Client: The target is TraM, a transcriptional repressor from Alphaproteobacteria, and the binder is an 89-residue minibinder.

Target sequence: MPDIRSLELKPDCSKHAIETILAELEQDELERLAIDIIREQRCRLAKAQELYELLGALEQGSGEDFLVDQRRHEYRLALVMMKAYHPIAATVINKLGYMPPLPEDMIRQ

Starting binder: GKELIEAFMKVGVSKEQAERFLKKAQKDPKNSKVAMMWIVDGAIFVAGDYLDEKQVFKLRKLLEELKEKVKNTDELIDKIKDVLREVMQ

Here is the predicted structure of the unmutated complex.
Amino acid sequence: MPDIRSLELKPDCSKHAIETILAELEQDELERLAIDIIREQRCRLAKAQELYELLGALEQGSGEDFLVDQRRHEYRLALVMMKAYHPIAATVINKLGYMPPLPEDMIRQ
Amino acid sequence: GKELIEAFMKVGVSKEQAERFLKKAQKDPKNSKVAMMWIVDGAIFVAGDYLDEKQVFKLRKLLEELKEKVKNTDELIDKIKDVLREVMQ
């Protein structure tokens, strides 16, 4: 059975706790929270992707070994955080019911 | 529309979530770059929980490129299924 999301893991209990907190929020409070969480996830995804691409280049053999090790550690951390945060962001957006516009995206020059 | 829902479902997204994504995306203004940014973000959030990191990076890259090529949100929405299929290969 490849789909293990039906198995009871502690992350499922944490999802219920998060949803309980969200249920207490008014619509405008939930939207403000969702905007902050989307910002955070955008940053985490971008950082993980940048480090992934950097490591690909460094593994072509040009970087110093301790710099490669440091970048690898940073990538693992960014990846773990991005993977952990993604379902949180998805849960909040699902509860809100739509993708809220971010203020910085509305700036047009 | 139903091909996009099927593509999401092959990724692992529930039919309900895929239908919700499509319904919201179709309400966006057709000629809005801001709306296209939301649609890209939304697709990543909906599908990304079911993808490994390399698939998510590929999904993001392909959707950002697609956003720059399409003329409106309807074309973007229609072509997301092709991106999802390519990511799953």
């Amino acid at each position: 059975m490849p789909d293990i999301r039906s198995l009871e893991l502690k992350p499922d209990c944490s999802k219920h706790a998060i949803e309980t907190i969200l249920a207490e929020l008014e619509q405008d409070e939930l939207e403000r929270l969702a905007i902050d969480i989307i910002r955070e996830q955008r940053c985490r995804l971008a950082k993980a992707q940048e480090l992934y691409e950097l490591l690909g280049a460094l593994e072509q053999g040009s970087g110093e070994d301790f710099l490669v090790d440091q970048r690898r550690h940073e990538y693992r951390l960014a990846l773990v955080m991005m993977k952990a945060y993604h379902p949180i962001a998805a849960t909040v957006i699902n509860k809100l019911g739509y993708m809220p516009p971010l203020p910085e995206d509305m700036i047009r020059q | 529309g139903k091909e996009l829902i099927e593509a999401f479902m092959k990724v692992g997204v529930s039919k309900e979530q895929a239908e919700r994504f499509l319904k919201k995306a179709q309400k966006d203004p057709k000629n809005s770059k801001v709306a296209m940014m939301w649609i890209v973000d939304g697709a990543i959030f909906v599908a990304g929980d079911y993808l490994d990191e390399k698939q998510v990076f590929k999904l993001r890259k392909l959707l950002e490129e697609l956003k720059e090529k399409v003329k409106n949100t309807d074309e973007l929405i229609d072509k997301i299924k092709d991106v999802l299929r390519e990511v799953m290969q």

Where is the site?

Consultant: It spans target helices bearing Leu45, Tyr52, Lys83 and Ile93, the loop from Gly97 to Leu102, and Asp105 and Met106 just beyond. All structures and binding effects here are computed, not measured. Each step mutates the binder, starting from the running best, and is judged against it.

Client: Binder Asp49 only grazes target His86 and Pro87. Briefly: Asp49Phe and binding?

Consultant: Impairs it, by prediction. The variant cannot be placed reliably, so its contacts are unknown. A largely exposed position may suit a charged group better than a greasy ring.

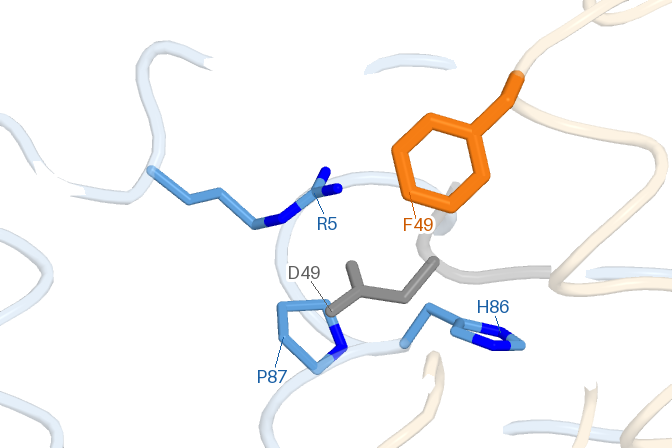
Asp49Phe laid onto the earlier pose, with the old side chain gray, the new one orange, and target Arg5, His86 and Pro87 blue. The close-ups each come from a single predicted structure, whose polar contacts are dashed; the text goes by what most predictions agree on, which may be fewer bonds.

Client: Binder Lys24 hydrogen-bonds to the backbone of target Gly97 and touches Tyr98. Binder Phe45 meets target Ile38, Gln41, Ala89, Ile93 and Met99, its backbone bonding to His86. Does Lys24Ile + Phe45Ile improve complementarity?

Consultant: Yes, predicted binding improves, making this the running best. Ile24 lies along target Gly97, Tyr98 and Met99, Ile45 sits on target Ala89 and Ala90, and binder Ile44 gains target Leu45. Compact hydrophobic groups may seat the helices better, though neither mutation can be credited alone.

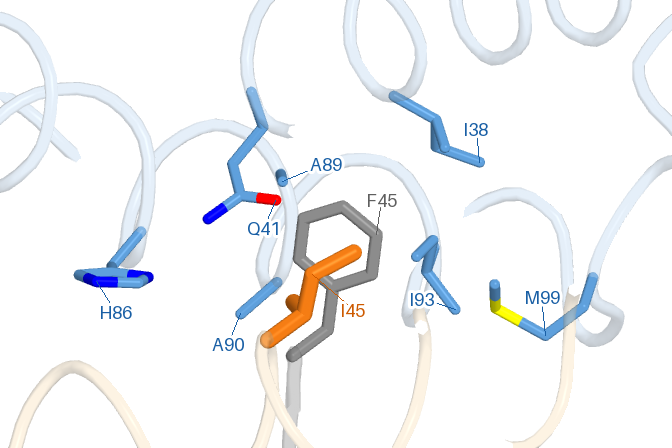
Phe45Ile among target Gln41, Ala89, Ala90 and Ile93.

Client: Binder Lys33 has no lasting contact, while Trp38 rests on target Met99 and Pro101. Say whether Lys33Glu + Trp38Val raises binding.

Consultant: It doesn't; predicted binding is flat, and the pair is dropped. Glu33 brushes target Arg108 and Gln109. Val38 keeps both of tryptophan's partners, suggesting the large ring is dispensable.

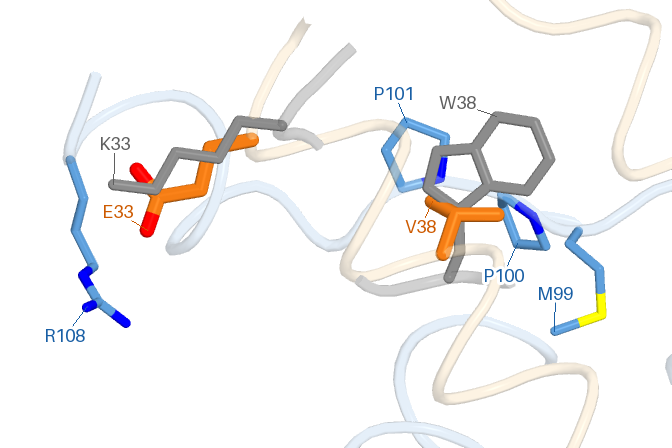
Lys33Glu + Trp38Val with target Met99, Pro100, Pro101 and Arg108.

Client: Binder Val34 leans on target Met106. What does Val34Glu do to binding?

Consultant: Impairs it in the model, so valine stays. Glu34 touches target Met106 and also Asp105, probably bringing like charges too close.

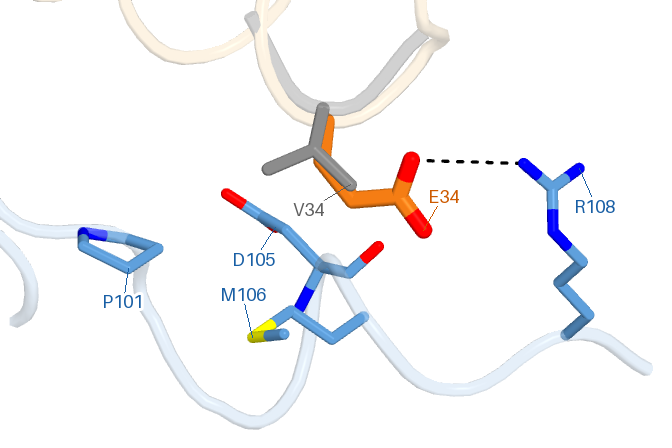
Val34Glu near target Asp105, Met106 and Arg108.

Client: Binder Arg20 hydrogen-bonds to target Asn94, and binder Glu53 touches target Leu79. Does Arg20Pro + Glu53Asp improve the fit?

Consultant: No, predicted binding worsens, and neither is kept. Asp53 retains target Leu79 and bonds to Tyr75, but Pro20 hardly reaches target Asn94. Proline may distort the binder's second helix, though the two effects are not separated.

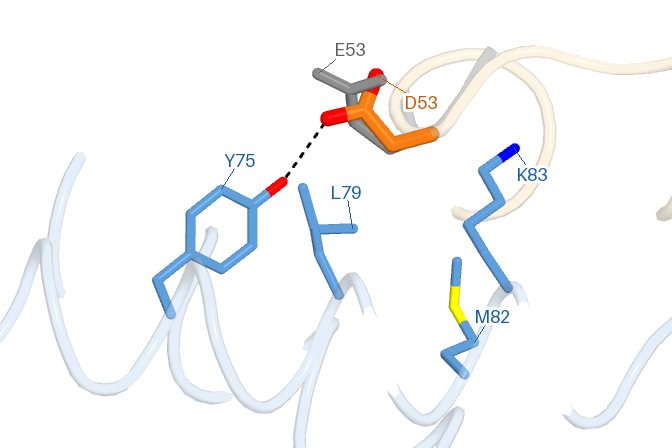
Glu53Asp beside target Tyr75, Leu79, Met82 and Lys83.

Client: Asp52, in a binder loop, skims target Lys83. Say whether Asp52Gln raises binding.

Consultant: It does, by prediction, and this becomes the running best. Gln52 has no persistent partner on the target, so the contacts don't explain the gain.

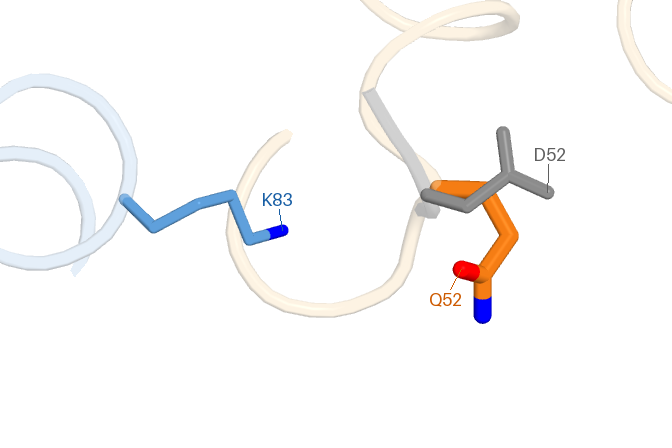
Asp52Gln with target Lys83.

Client: In the same loop, the backbone of Leu51 hydrogen-bonds to target Lys83. Briefly: Leu51Phe and binding?

Consultant: Impairs it severely in the model, so leucine stays. Phe51 keeps that bond, but binder Phe57 loses its backbone bond to target Gln49. The ring may shift the neighbouring fourth helix.

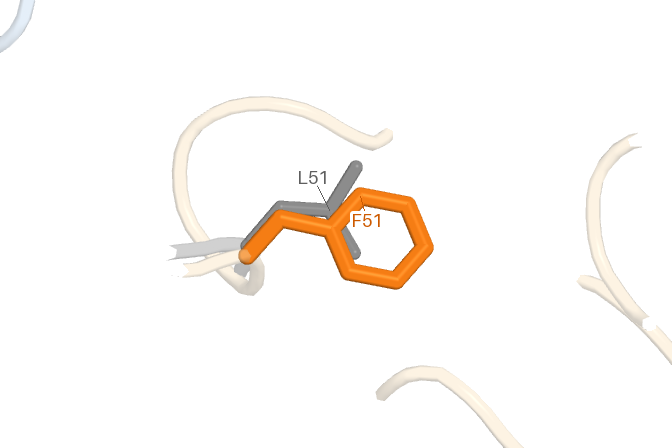
Leu51Phe, with no target residue near enough to draw.

Client: Binder Arg20 bonds to target Asn94, and binder Lys54 lies against target Tyr52. Does Arg20Pro + Lys54Ile improve complementarity?

Consultant: No, predicted binding worsens greatly, and both are discarded. Ile54 still meets target Tyr52, but Pro20 scarcely touches target Asn94. Binder Gln17, Asp41 and Ile45 lose target Asn94, Ile38 and Gln41, respectively. A helix bent by proline is again plausible, but Ile54 may contribute.

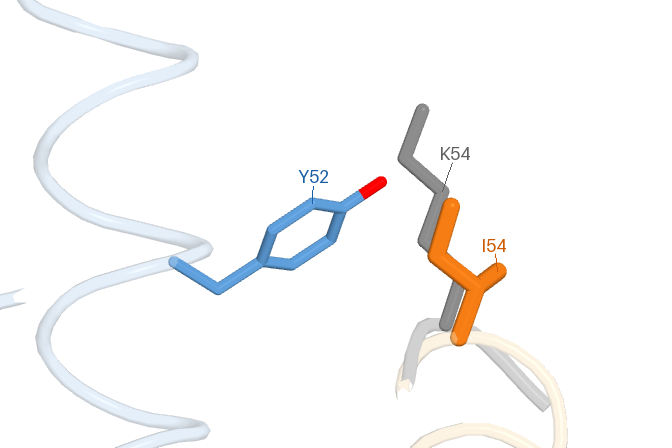
Lys54Ile next to target Tyr52.

Client: Binder Gln17 hydrogen-bonds to target Asn94, while binder Lys61 just reaches target Gln49. Say whether Gln17Asp + Lys61His raises binding.

Consultant: It doesn't; computed binding is about level, so the running best stands. Asp17 has no stable contact, and His61 remains at the fringe of target Gln49. The lost bond seems to matter little.

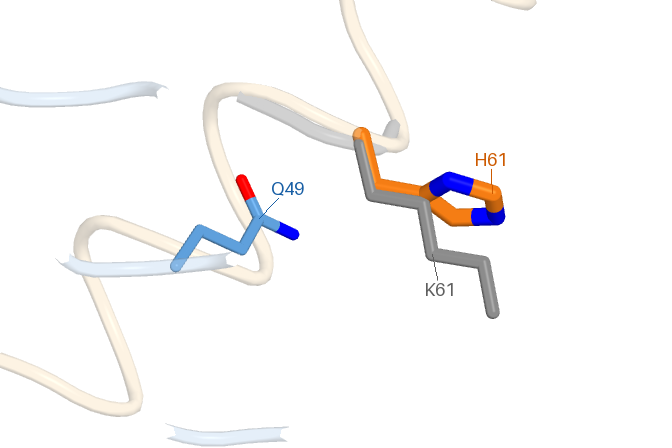
Lys61His near target Gln49.

Client: Binder Asp28, in a loop, has no regular partner, and Gly42, in the third helix, grazes target Met99. How does Asp28Leu + Gly42Tyr affect binding?

Consultant: Improves it, by prediction, giving a new running best. Both new side chains meet target Met99, and Tyr42 also covers target Ile93. Binder Trp38 trades target Met99 for Asp105 and Met106. Burying more hydrophobic surface probably helps, though each mutation's share is unknown.

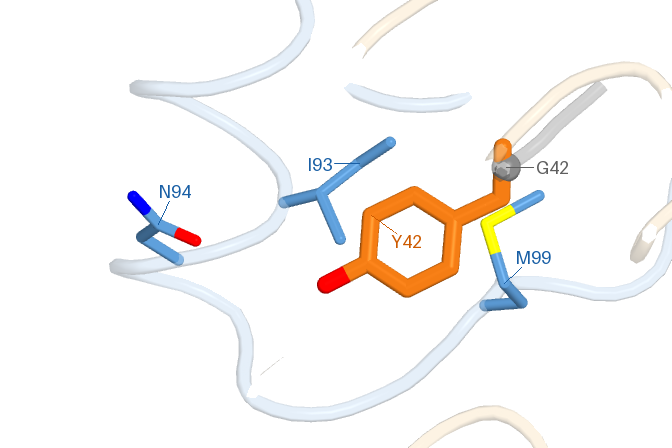
Gly42Tyr with target Ile93, Asn94 and Met99.

Client: Binder Arg20 now rests on target Asn94 and bonds to its backbone. Does Arg20Lys improve the fit?

Consultant: No, predicted binding is essentially unchanged, and arginine stays. Lys20 touches target Asn94 without the hydrogen bond, which suggests that bond is optional.

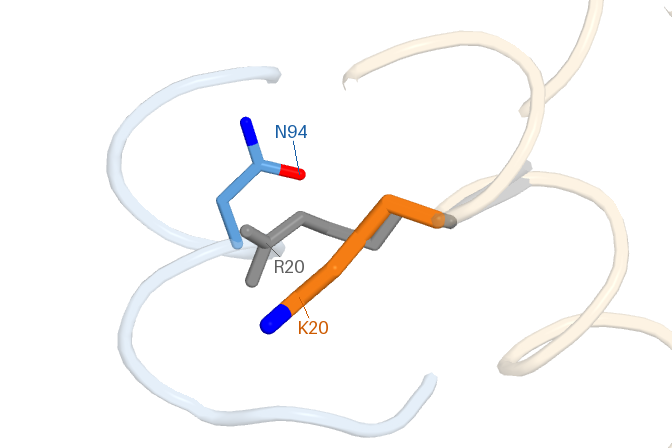
Arg20Lys beside target Asn94.

Client: Binder Arg20 has those same contacts, and Trp38 touches target Pro101, Asp105 and Met106, bonding to the aspartate. Say whether Arg20Asn + Trp38Met raises binding.

Consultant: It doesn't; modelled binding is flat, and neither is adopted. Asn20 bonds to target Asn94. Met38 lies over target Met99, Pro100 and Pro101, while binder Leu28 loses target Met99. The exchanges may roughly cancel.

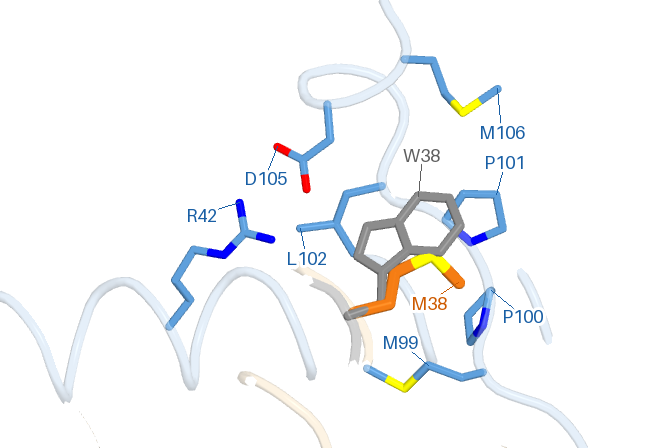
Trp38Met among target Met99, Pro100, Pro101, Asp105 and Met106.

Client: Binder Ile45 sits against target Gln41, Ala89, Ala90 and Ile93. Briefly: Ile45Trp and binding?

Consultant: Impairs it sharply, by prediction, so isoleucine stays. Trp45 reaches target Ile38 and Met99 and bonds to Gln41, but leaves Ala90, and binder Ile44 loses target Leu45. The bulky ring probably props the helices apart despite its added contacts.

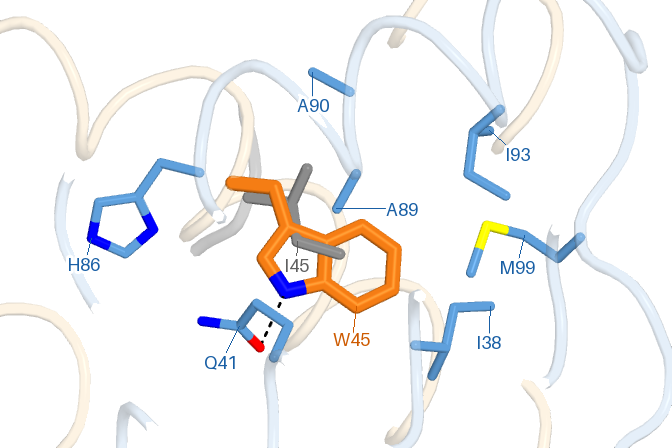
Ile45Trp with target Ile38, Gln41, Ala89, Ala90, Ile93 and Met99.

Client: Binder Ile24 lines target Gly97, Tyr98 and Met99, with binder Ile45 seated as before. Does Ile24Arg + Ile45Tyr improve complementarity?

Consultant: No, predicted binding is far worse, and the pair is dropped. Tyr45 keeps isoleucine's partners. Arg24 bonds to target Asn94 but gives up Tyr98 and Met99, and binder Leu28 also loses target Met99. Lost hydrophobic cover, an oversized ring at binder position 45, or both could be responsible.

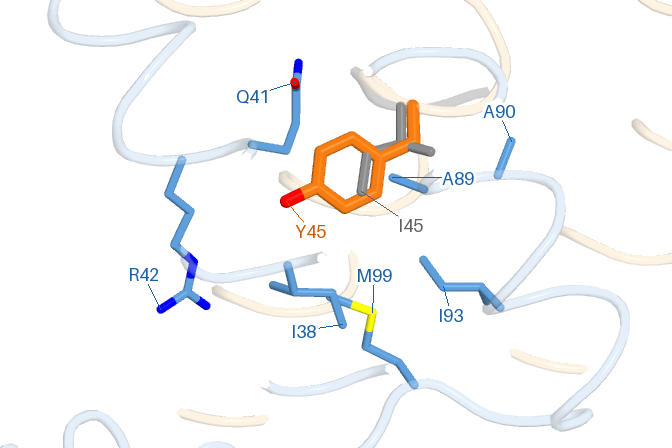
Ile45Tyr among target Gln41, Ala89, Ala90 and Ile93.

Client: Binder Val34 now touches target Asp105, and binder Trp38 meets target Pro101, Asp105 and Met106. Say whether Val34Ala + Trp38Gln raises binding.

Consultant: It doesn't; computed binding hardly moves, so the running best stands. Ala34 touches target Asp105 and Met106, and Gln38 bonds to the backbone of target Met99 and Pro100. Those bonds may substitute for the ring's contacts.

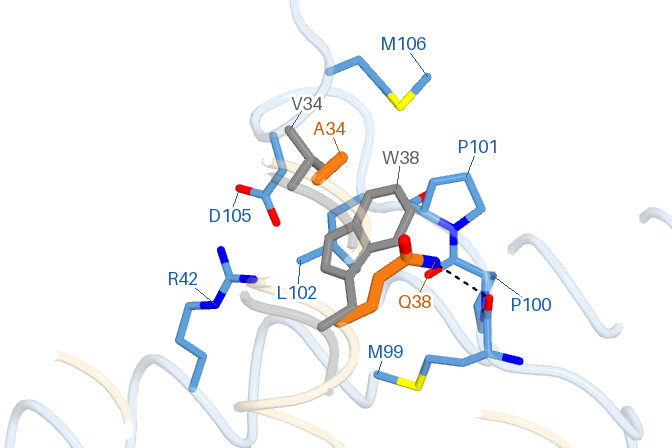
Val34Ala + Trp38Gln near target Met99, Pro100, Asp105 and Met106.

Client: Binder Leu51 has its backbone bond to target Lys83. What does Leu51Pro do to binding?

Consultant: Impairs it in the model, and it is not kept. Pro51 only brushes target Lys83, which bonds to the backbone of binder Tyr50 instead, and binder Asp49 loses target Pro87. Proline's rigidity probably reshapes the loop.

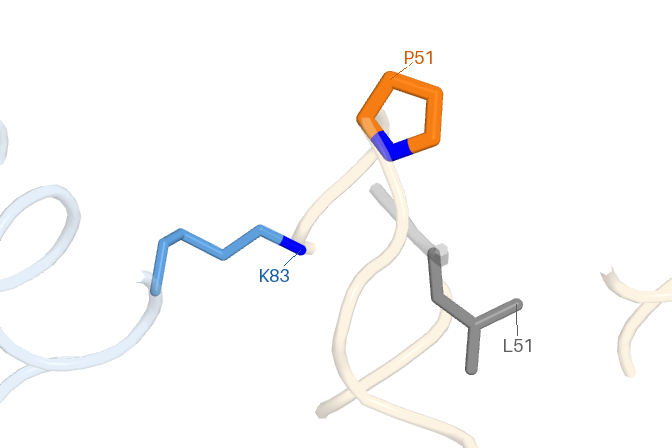
Leu51Pro near target Lys83, with the old binder laid onto the new pose.

Client: Binder Arg20 touches target Asn94 and bonds to its backbone, while Ser32, in a binder loop, has no steady partner. Does Arg20Tyr + Ser32Leu improve the fit?

Consultant: No, predicted binding worsens, and both are dropped. Tyr20 keeps arginine's contacts, and Leu32 finds no lasting ones. Binder Trp38 moves from target Asp105 and Met106 toward Met99 and Pro100, and binder Leu28 loses target Met99. Similar shifts accompany neutral steps, so the cause is unclear.

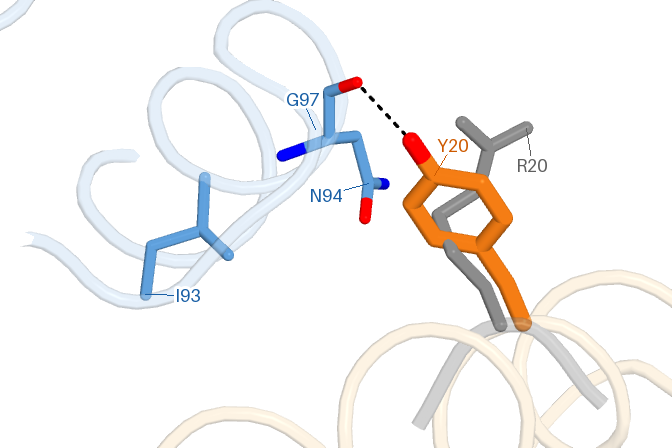
Arg20Tyr with target Ile93, Asn94 and Gly97.

Client: Which design is best overall?

Consultant: The one carrying Lys24Ile + Asp28Leu + Gly42Tyr + Phe45Ile + Asp52Gln. Its predicted binding is far better than the start's, and its interface is modelled with confidence.

Final binder: GKELIEAFMKVGVSKEQAERFLKIAQKLPKNSKVAMMWIVDYAIIVAGDYLQEKQVFKLRKLLEELKEKVKNTDELIDKIKDVLREVMQ

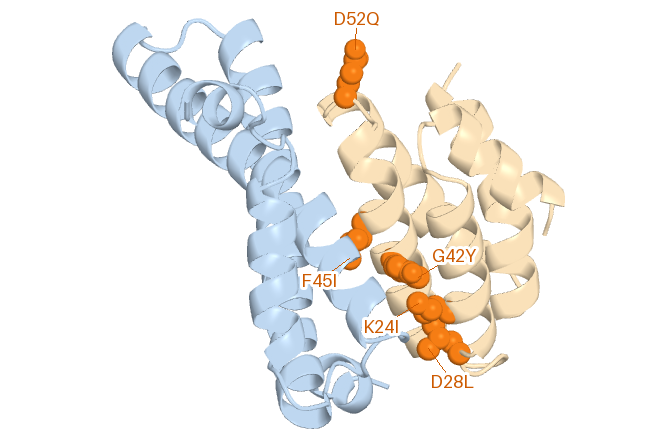
The whole final complex, with the target pale blue, the binder pale orange, and side chains that differ from the start as orange spheres.

Client: What does this target want from a binder?

Consultant: The predictions favor hydrophobic cover over target Ile93 and the Gly97 to Met99 stretch, supplied by binder Ile24, Leu28 and Tyr42, although each arrives in a paired mutation. Against target Ala89 and Ala90, they favor a compact isoleucine at binder position 45. In the binder loop near target Lys83, they prefer Leu51 and neutral Gln52.

The modelled interface also includes binder Asp41 in a salt bridge with target Arg42, binder Phe57 on target Leu45, Ala48, Gln49 and Tyr52, and binder Arg60 bonded to target Gln49, though no step tests these. Binder position 38 appears tolerant, and position 20 accepts lysine or, in a pair, asparagine.

On the binder, the predictions argue against aromatic rings at 45, phenylalanine at 49 or 51, proline at 51 and probably at 20, and glutamate at 34, next to target Asp105.